The target was the flagella basal body P-ring formation protein FlgA from Roseobacteraceae.

Target sequence: MIWRALLFLCLAYPAGAETIVAARTIRAHAIILPTDVTLSTAQMANGFGQAADVVGQEARVVLYAGRPILIDDIGPPAIVTRNQLVRVVFQGAGLSIATEARALERGAAGDRIRIMNLSSRATLFGQIQDDGTIKVHR

Starting nanobody (VHH), numbered sequentially rather than by an antibody scheme: DVQLVESGGGLVQPGGSLRLSCAASESFFRLYVWAWYRQGPGEQRELVAVIFPSGSTNYADSVKGRFTISRDNAKNMVYLLMSNLRPEDTAVYYCNRNPRDPWGQGTQVTVSS

Computed backbone of the complex, before any changes:
């Protein structure tokens, strides 16, 4: 009984005193694994304080070994890749019109990316939805 | 596009408190890191506080111990509780999840002696 109570206390980690760094170089677009990260004694406002906020995220750029992982360098895993054929929904004035486009950028749900409308050849910006469709306003 | 509405700013005396609010569009709020930034007169925009999806937080050294960031995932709101305000905290305050996204208009905080 005492032994289990001690294990419970050992799960508490201090917050805010350290920053997460890459333990090895991580390729752009790789999913960050627990073994890819370690703690450093530096503290940074734009860094991560615990591995739980980094592991499972996607590297947006190369993350070099020994360097802090920054909030702008990672994000949710992409669900749309460059050149992917995507369904585009235009919404405005109570109407919804659908067409097809090619994604010009990689992105996750919620990301705003460039797309090329196949019909008009126009480049537009739209937001990636949970199902991989692109929502365009106006 | 993500729309961001900052509010809660105002004129306050040194040592006073304010609570800023950021209303985000309802989509995808829970997935993202949210942050408060500020821009003083003639200065560059600087990071003030960060809150992660886990609820953990980071602060700039200049505000540590005085400011508290929080989030409400059910309401898609980010908050900044500012205590013990100083004249140096005078700035327009902005929230954002991704600096590449359009910024809101911000909310003015003025700390006047």
């Amino acid at each position: 009984m005492i032994w289990r109570a001690l294990l419970f206390l050992c799960l508490a980690y201090p917050a805010g005193a350290e920053t997460i760094v890459a333990a090895r170089t991580i390729r752009a677009h790789a999913i960050i694994l627990p073994t890819d990260v370690t703690l450093s004694t530096a503290q940074m406002a734009n860094g991560f304080g615990q591995a739980a906020d980094v592991v499972g995220q996607e590297a947006r750029v190369v993350l070099y070994a020994g360097r802090p992982i920054l909030i702008d360098d990672i994000g949710p895993p992409a669900i749309v890749t460059r050149n992917q054929l995507v369904r585009v929904v235009f919404q405005g004035a109570g109407l919804s019109i659908a067409t097809e486009a090619r994604a010009l950028e990689r992105g996750a749900a919620g990301d705003r990316i460039r797309i090329m409308n196949l019909s008009s050849r126009a480049t537009l910006f739209g937001q990636i939805q949970d199902d991989g469709t692109i929502k365009v306003h106006r | 596009d993500v729309q961001l509405v900052e509010s809660g700013g105002g004129l306050v005396q040194p040592g006073g408190s304010l609570r800023l609010s950021c209303a985000a569009s309802e989509s995808f709020f829970r997935l993202y890191v949210w942050a408060w930034y500020r821009q003083g007169p003639g200065e560059q925009r600087e990071l003030v506080a960060v809150i992660f999806p886990s609820g953990s937080t980071n602060y700039a050294d200049s505000v540590k111990g005085r400011f508290t960031i929080s989030r409400d995932n059910a309401k898609n709101m980010v908050y900044l509780l500012m205590s013990n305000l100083r004249p140096e905290d005078t700035a327009v305050y902005y929230c954002n999840r991704n600096p590449r996204d359009p910024w809101g208009q911000g909310t003015q905080v003025t700390v006047s002696s």

Every structure and outcome below reflects how a prediction model saw the interface, and none was measured in a laboratory.

The first design edited the starting nanobody with Y32L in CDR1 and F52I in CDR2. Binder Y32 had rested against target P76 and hydrogen-bonded to D111 and the A109 backbone, while binder F52 had contacted target F48, D53 and I71. In the prediction, the pair strongly disfavored complex formation. L32 only grazed target G110, and I52 no longer reached I71, suggesting that the shorter side chains left both sites underfilled.

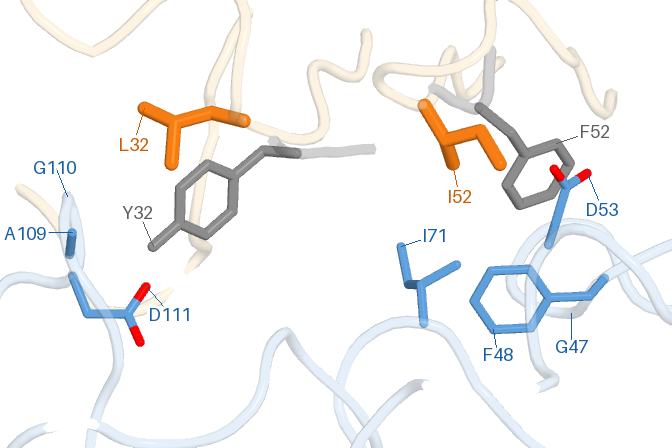
Y32L and F52I near target F48, I71, A109 and D111, with old side chains gray, new ones orange and target residues blue. Here and below, any dashes link polar atoms that lie close in one sampled model; the discussion ignores those that don't recur across predictions.

The second design combined Y32F, which removed the tyrosine's hydrogen-bonding hydroxyl, with P99L in CDR3, where proline had lain against target D72. Per the model, binding moved downward relative to the parent. L99 still contacted D72, but F32 met only target G110 and made neither hydrogen bond. The missing hydroxyl was a plausible cause.

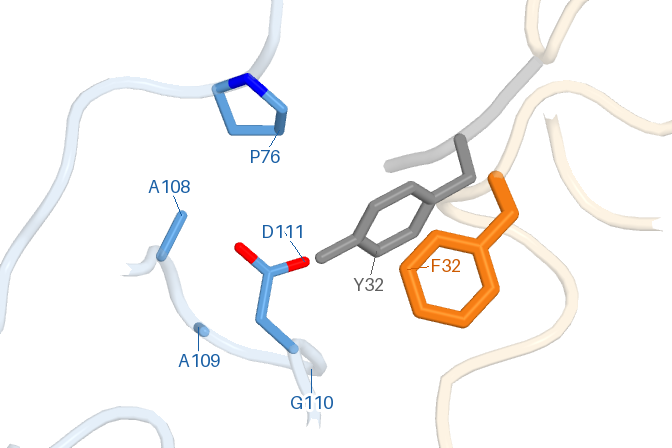
Y32F beside target P76, A109, G110 and D111.

The third design carried F28R in CDR1 and R97K in CDR3. Binder F28 had spanned target A109, G110, Q127, Q129 and D130, and binder R97 had hydrogen-bonded to the G110 backbone. From what the model said, these edits likely diminished binding greatly. R28 and K97 formed salt bridges with target D130 and D111, respectively, which apparently did not repay the lost packing and backbone bond.

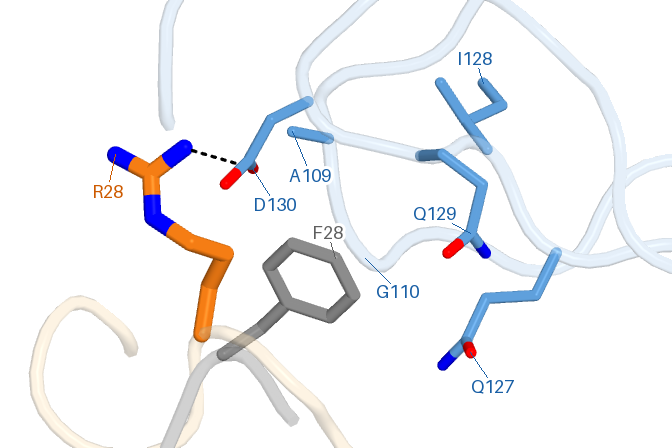
F28R beside target A109, G110 and Q127 to D130.

Y32R and P99H next replaced the tyrosine at target P76, A109 and D111 and the proline at target D72. The change seemed to hurt predicted binding badly. R32 kept the A109 bond and formed a salt bridge with D111 but left P76, while H99 scarcely reached D72. Polar contacts may have been insufficient without the packing.

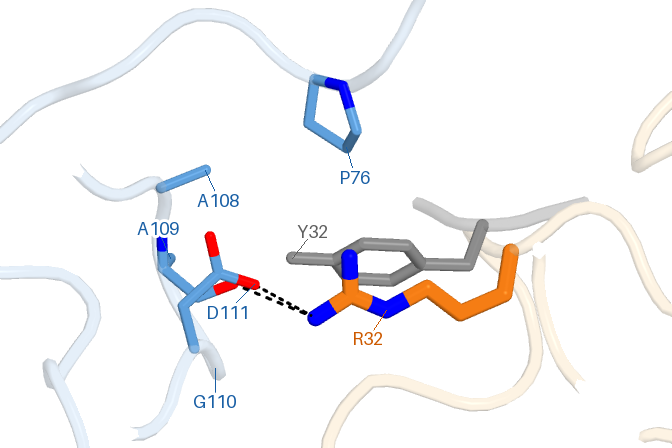
Y32R beside target P76, A109 and D111.

The fifth design made S27Q, at a CDR1 position with no stable target contact, and F28Y, on the ring lying between target A109 and D130. Our model estimated that binding was essentially unchanged, and the parent was retained. Y28 preserved the packing and bonded to the target D130 backbone, and Q27 bonded to target Q129. Such hydrogen bonds may gain little over those made with water.

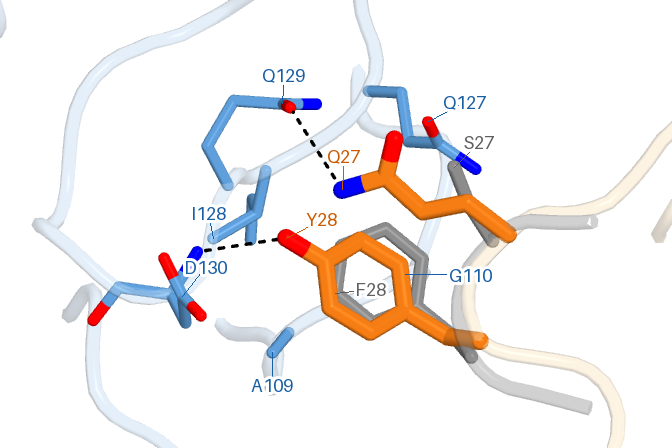
S27Q and F28Y near target A109, Q129 and D130.

Y32F and F52L altered the rings facing target D111 and I71, respectively. As modelled, they likely disfavored complex formation. F32 again lacked the tyrosine's hydrogen bonds, and L52 held target F48 and D53 but not I71. Bonds from binder S54 and R97 to target Q50 and G110 also disappeared, suggesting a wider loosening.

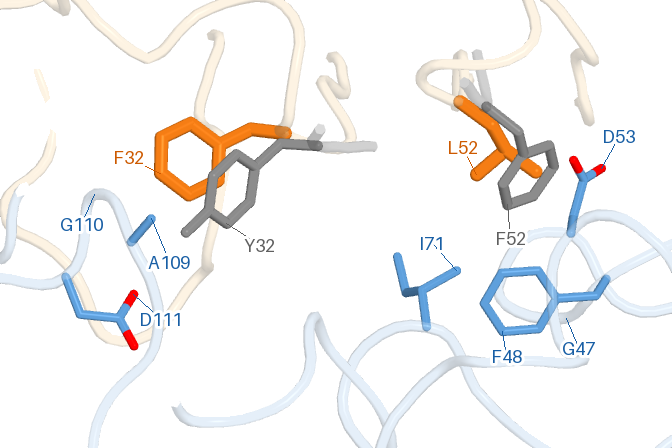
Y32F and F52L near target F48, D53, I71 and D111.

F28I and Y32S shrank both CDR1 aromatics that had met target A109 and its neighbors. Predicted binding moved downward from the parent's. I28 retained target A109 and G110, whereas S32 made no lasting contact, probably being too short to bridge the gap.

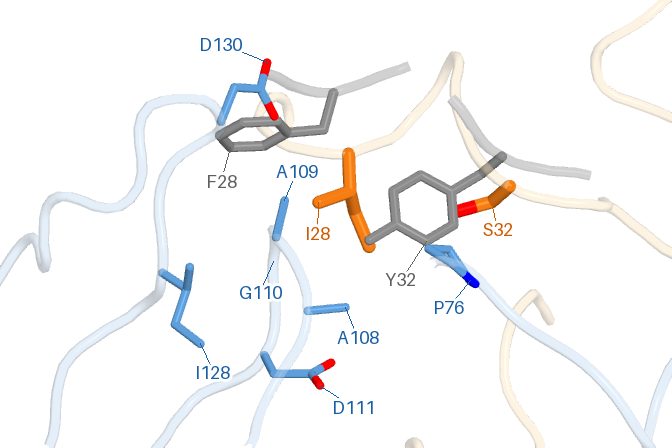
F28I and Y32S near target P76, A109, G110 and D130.

The eighth design introduced S54N and S56H in CDR2. Both serines had hydrogen-bonded to target D53, and S54 also to target Q50. According to the model, the edits likely diminished binding sharply. The nanobody could not be placed reliably, so no contacts were available to explain the result.

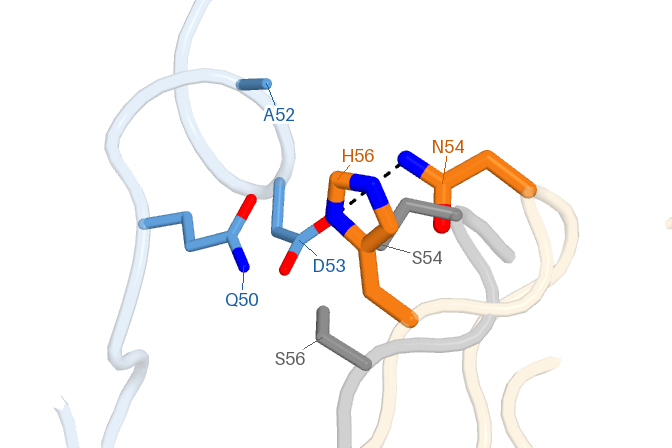
S54N and S56H near target Q50, A52 and D53.

Y32W enlarged the ring at target P76, and N58Q lengthened a CDR2 residue that had touched target A45 and bonded to the M44 and G47 backbones. The change appeared to hurt modelled binding severely. Q58 added backbone bonds to target A45 and G49, while W32 leaned on target R60, P76 and D111 without hydrogen bonding. Losing the tyrosine's bonds may have outweighed these gains.

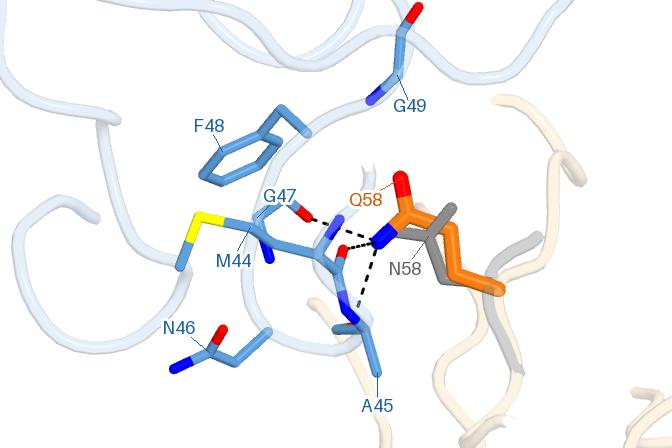
N58Q along the target loop from M44 to G49.

S54Q and S56H replaced the two serines bonded to target D53. Our model estimated that they diminished binding. H56 packed against and bonded to target Q50 and D53, but Q54 merely brushed A52 and D53. Position 54 seemed to need serine's short reach to make its bonds.

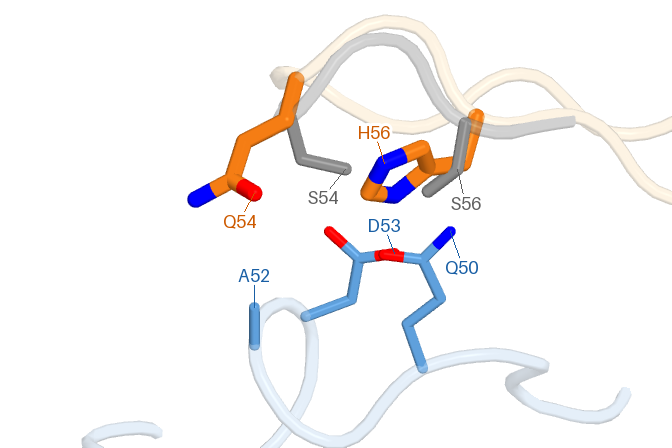
S54Q and S56H near target Q50, A52 and D53.

The eleventh design paired V50M, at a CDR2 residue touching target I71, with N58K, at the asparagine bonded to target M44 and G47. In the prediction, these likely disfavored complex formation. M50 kept I71, and K58 kept both bonds but lost the packing on target A45. Binder Y32, L47 and F52 lost target D111, A45 and I71, respectively, as though the longer side chains had shifted the fit.

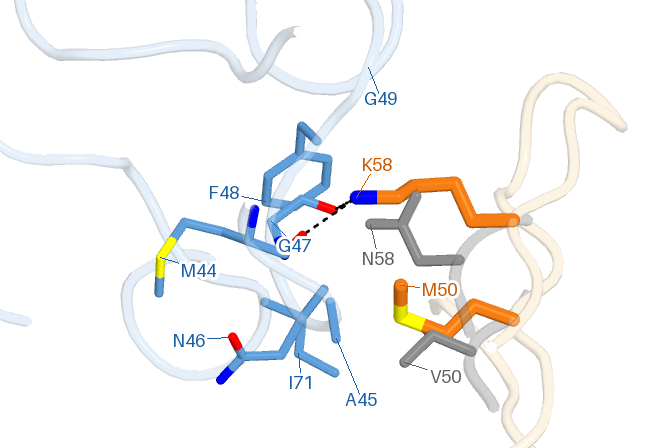
V50M and N58K near target M44 to G49 and I71.

F28D replaced the ring stretching from target A109 to D130, and R100N removed a CDR3 salt bridge with target E105. Per the model, binding fell relative to the parent. N100 found no stable partner, and D28 touched A109 but sat near the like-charged D130. Repulsion and the lost bridge could both have contributed.

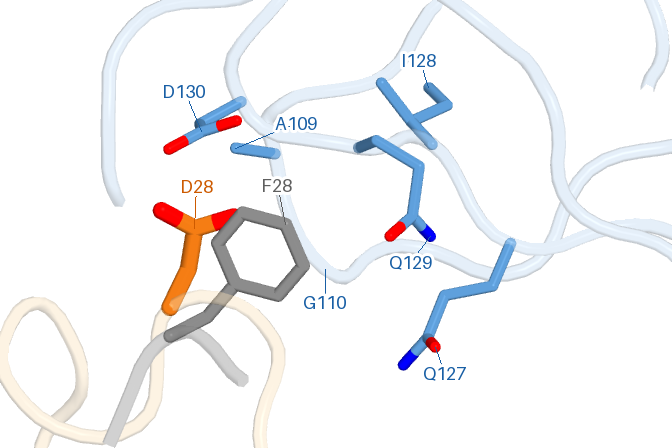
F28D beside target A109, G110 and D130.

F28T put a small residue in place of the same broadly packed ring, and P53R replaced a CDR2 proline that had no persistent target contact. From what the model said, the edits likely enhanced binding, and this design became the parent. T28 kept target A109 and G110, while binder R53 bonded to the target D53 backbone and lay against Q57. Binder V33 gained target I71, and binder S54 and N58 added backbone bonds. The benefit plausibly came from a better-seated CDR2, although neither edit was tested alone.

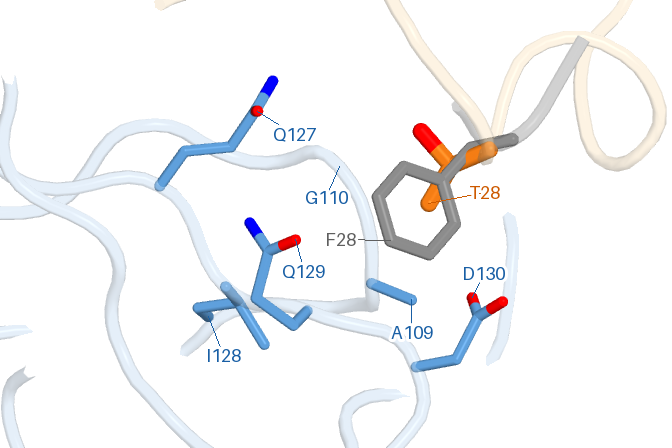
F28T beside target A109, G110 and Q127 to D130.

On this parent, F52Q replaced the ring touching target G47, F48, D53 and I71, and R53L replaced the arginine at target D53 and Q57. The change seemed to do little to predicted binding and was not kept. Q52 still met F48 and D53 and bonded to the G47 backbone, while L53 made only glancing contact. That bond, and another from binder K64 to target Q43, may have offset the losses.

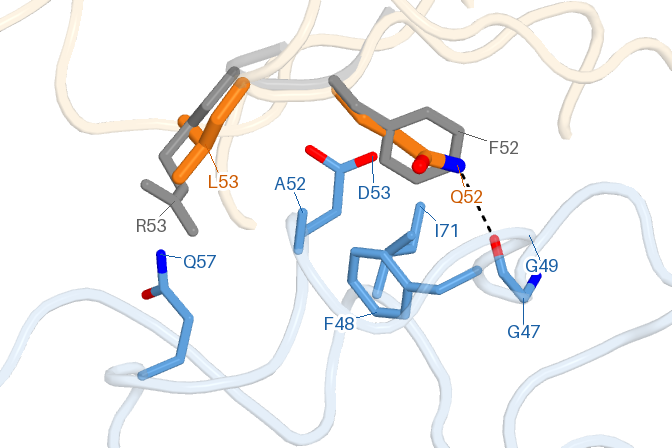
F52Q and R53L near target G47, F48, D53, Q57 and I71.

S56A removed a hydroxyl bonded to target D53, and N98G removed a CDR3 side chain that had only grazed target R60. Our model estimated that the pair boosted binding, and both edits were carried forward. Neither new residue touched the target much, but binder R53 gained a bond to the target A52 backbone, binder P99 met target R60, and binder R100 formed a salt bridge with target D111. The smaller residues may have let their neighbors settle closer.

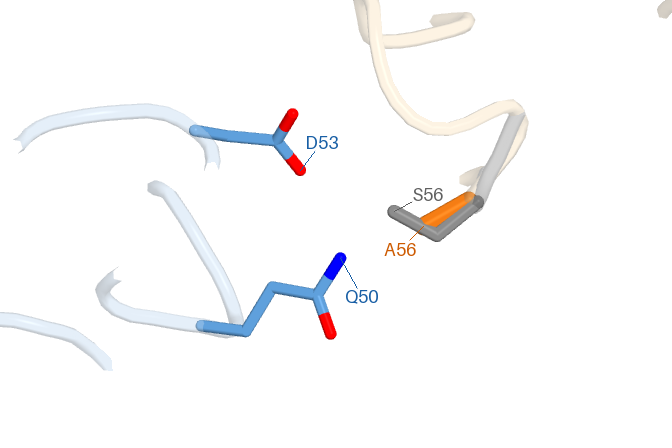
S56A beside target Q50 and D53.

Y32L and F52L then replaced the tyrosine, now touching target P76 and the A109 backbone, and the phenylalanine at target F48 and I71. As modelled, they strongly disfavored complex formation. No reliable arrangement emerged, so a cost from removing both rings could only be surmised.

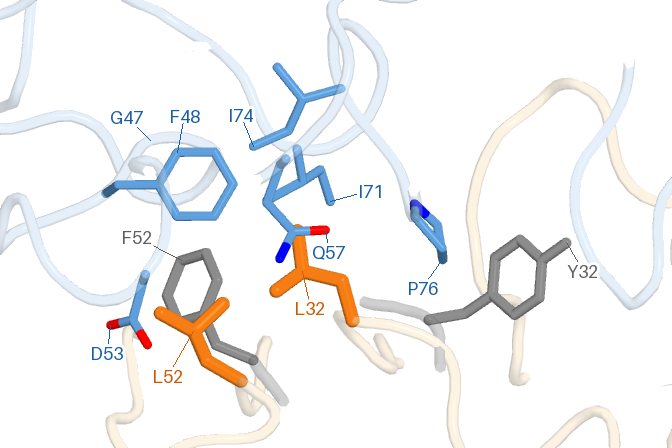
Y32L and F52L near target F48, D53, I71 and P76.

Y32E put an acid where tyrosine had met target P76 and A109, and S54G removed the hydroxyl bonded to target Q50 and D53. Predicted binding moved far below the parent's. The model found no dependable placement, leaving repulsion from target D111 and lost hydrogen bonds as conjectures.

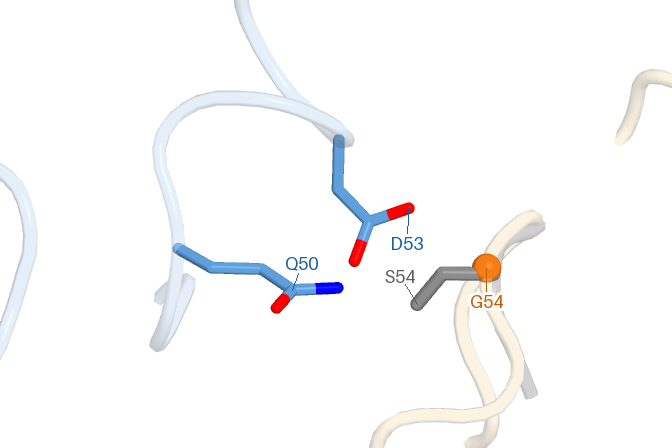
S54G near target Q50 and D53, with the variant laid onto the parent's pose.

T28P and G98P placed prolines where threonine had touched target A109 and G110 and glycine had brushed target D72. According to the model, they likely had little effect on binding, and the parent stood. P28 kept the same contacts, P98 met target I71, and binder R97 formed a salt bridge with target D111. The contacts did not explain why these additions brought no gain.

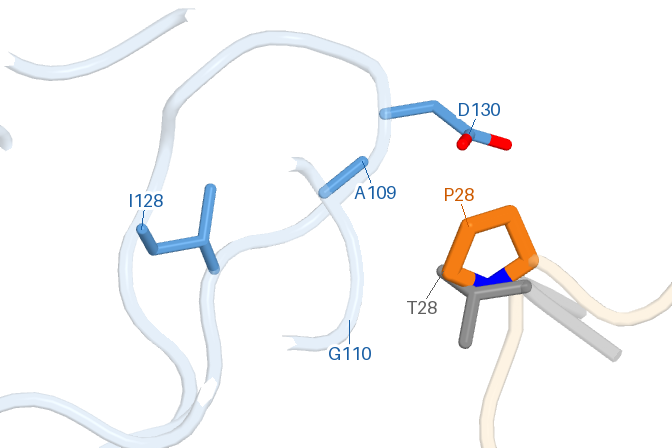
T28P beside target A109, G110, I128 and D130.

The best design overall was the fifteenth, carrying F28T, P53R, S56A and N98G. Its interface was modelled with confidence, and its predicted binding was far better than that of the starting nanobody.

Final sequence: DVQLVESGGGLVQPGGSLRLSCAASESTFRLYVWAWYRQGPGEQRELVAVIFRSGATNYADSVKGRFTISRDNAKNMVYLLMSNLRPEDTAVYYCNRGPRDPWGQGTQVTVSS

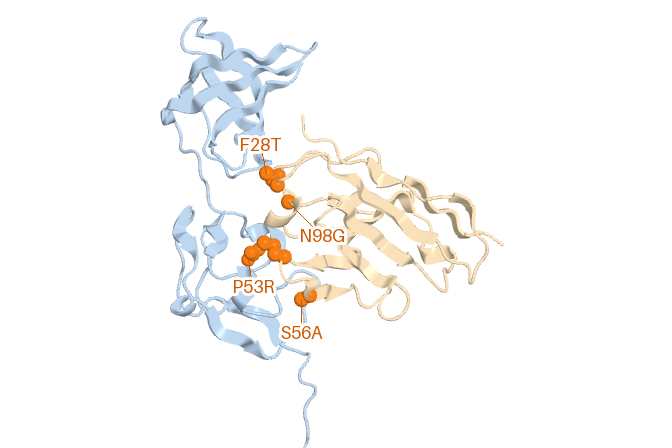
The whole final complex, with the target pale blue, the binder pale orange and side chains that differ from the start as orange spheres.

The predictions favored tyrosine at binder position 32, where it could both rest on target P76 and bond to the A109 backbone. Every design replacing it fared worse, although edits always came in pairs, so individual roles remained inferences. In CDR2, they favored a short hydroxyl at 54 for target Q50 and D53, asparagine at 58 for the target backbone from M44 to G47, and arginine at 53 for the target A52 and D53 backbones. Hydrophobic binder residues V33, V50 and F52 covered target I71, with glutamine at 52 tolerated in one pairing. Small residues suited binder positions 56 and 98, position 28 needed only modest uncharged packing on target A109 and G110, and arginines at 97 and 100 engaged target G110 and D111. The changes to avoid, on these predictions, were loss of Y32, a charge at 28, leucine or isoleucine at 52, and longer side chains at 54 or 58.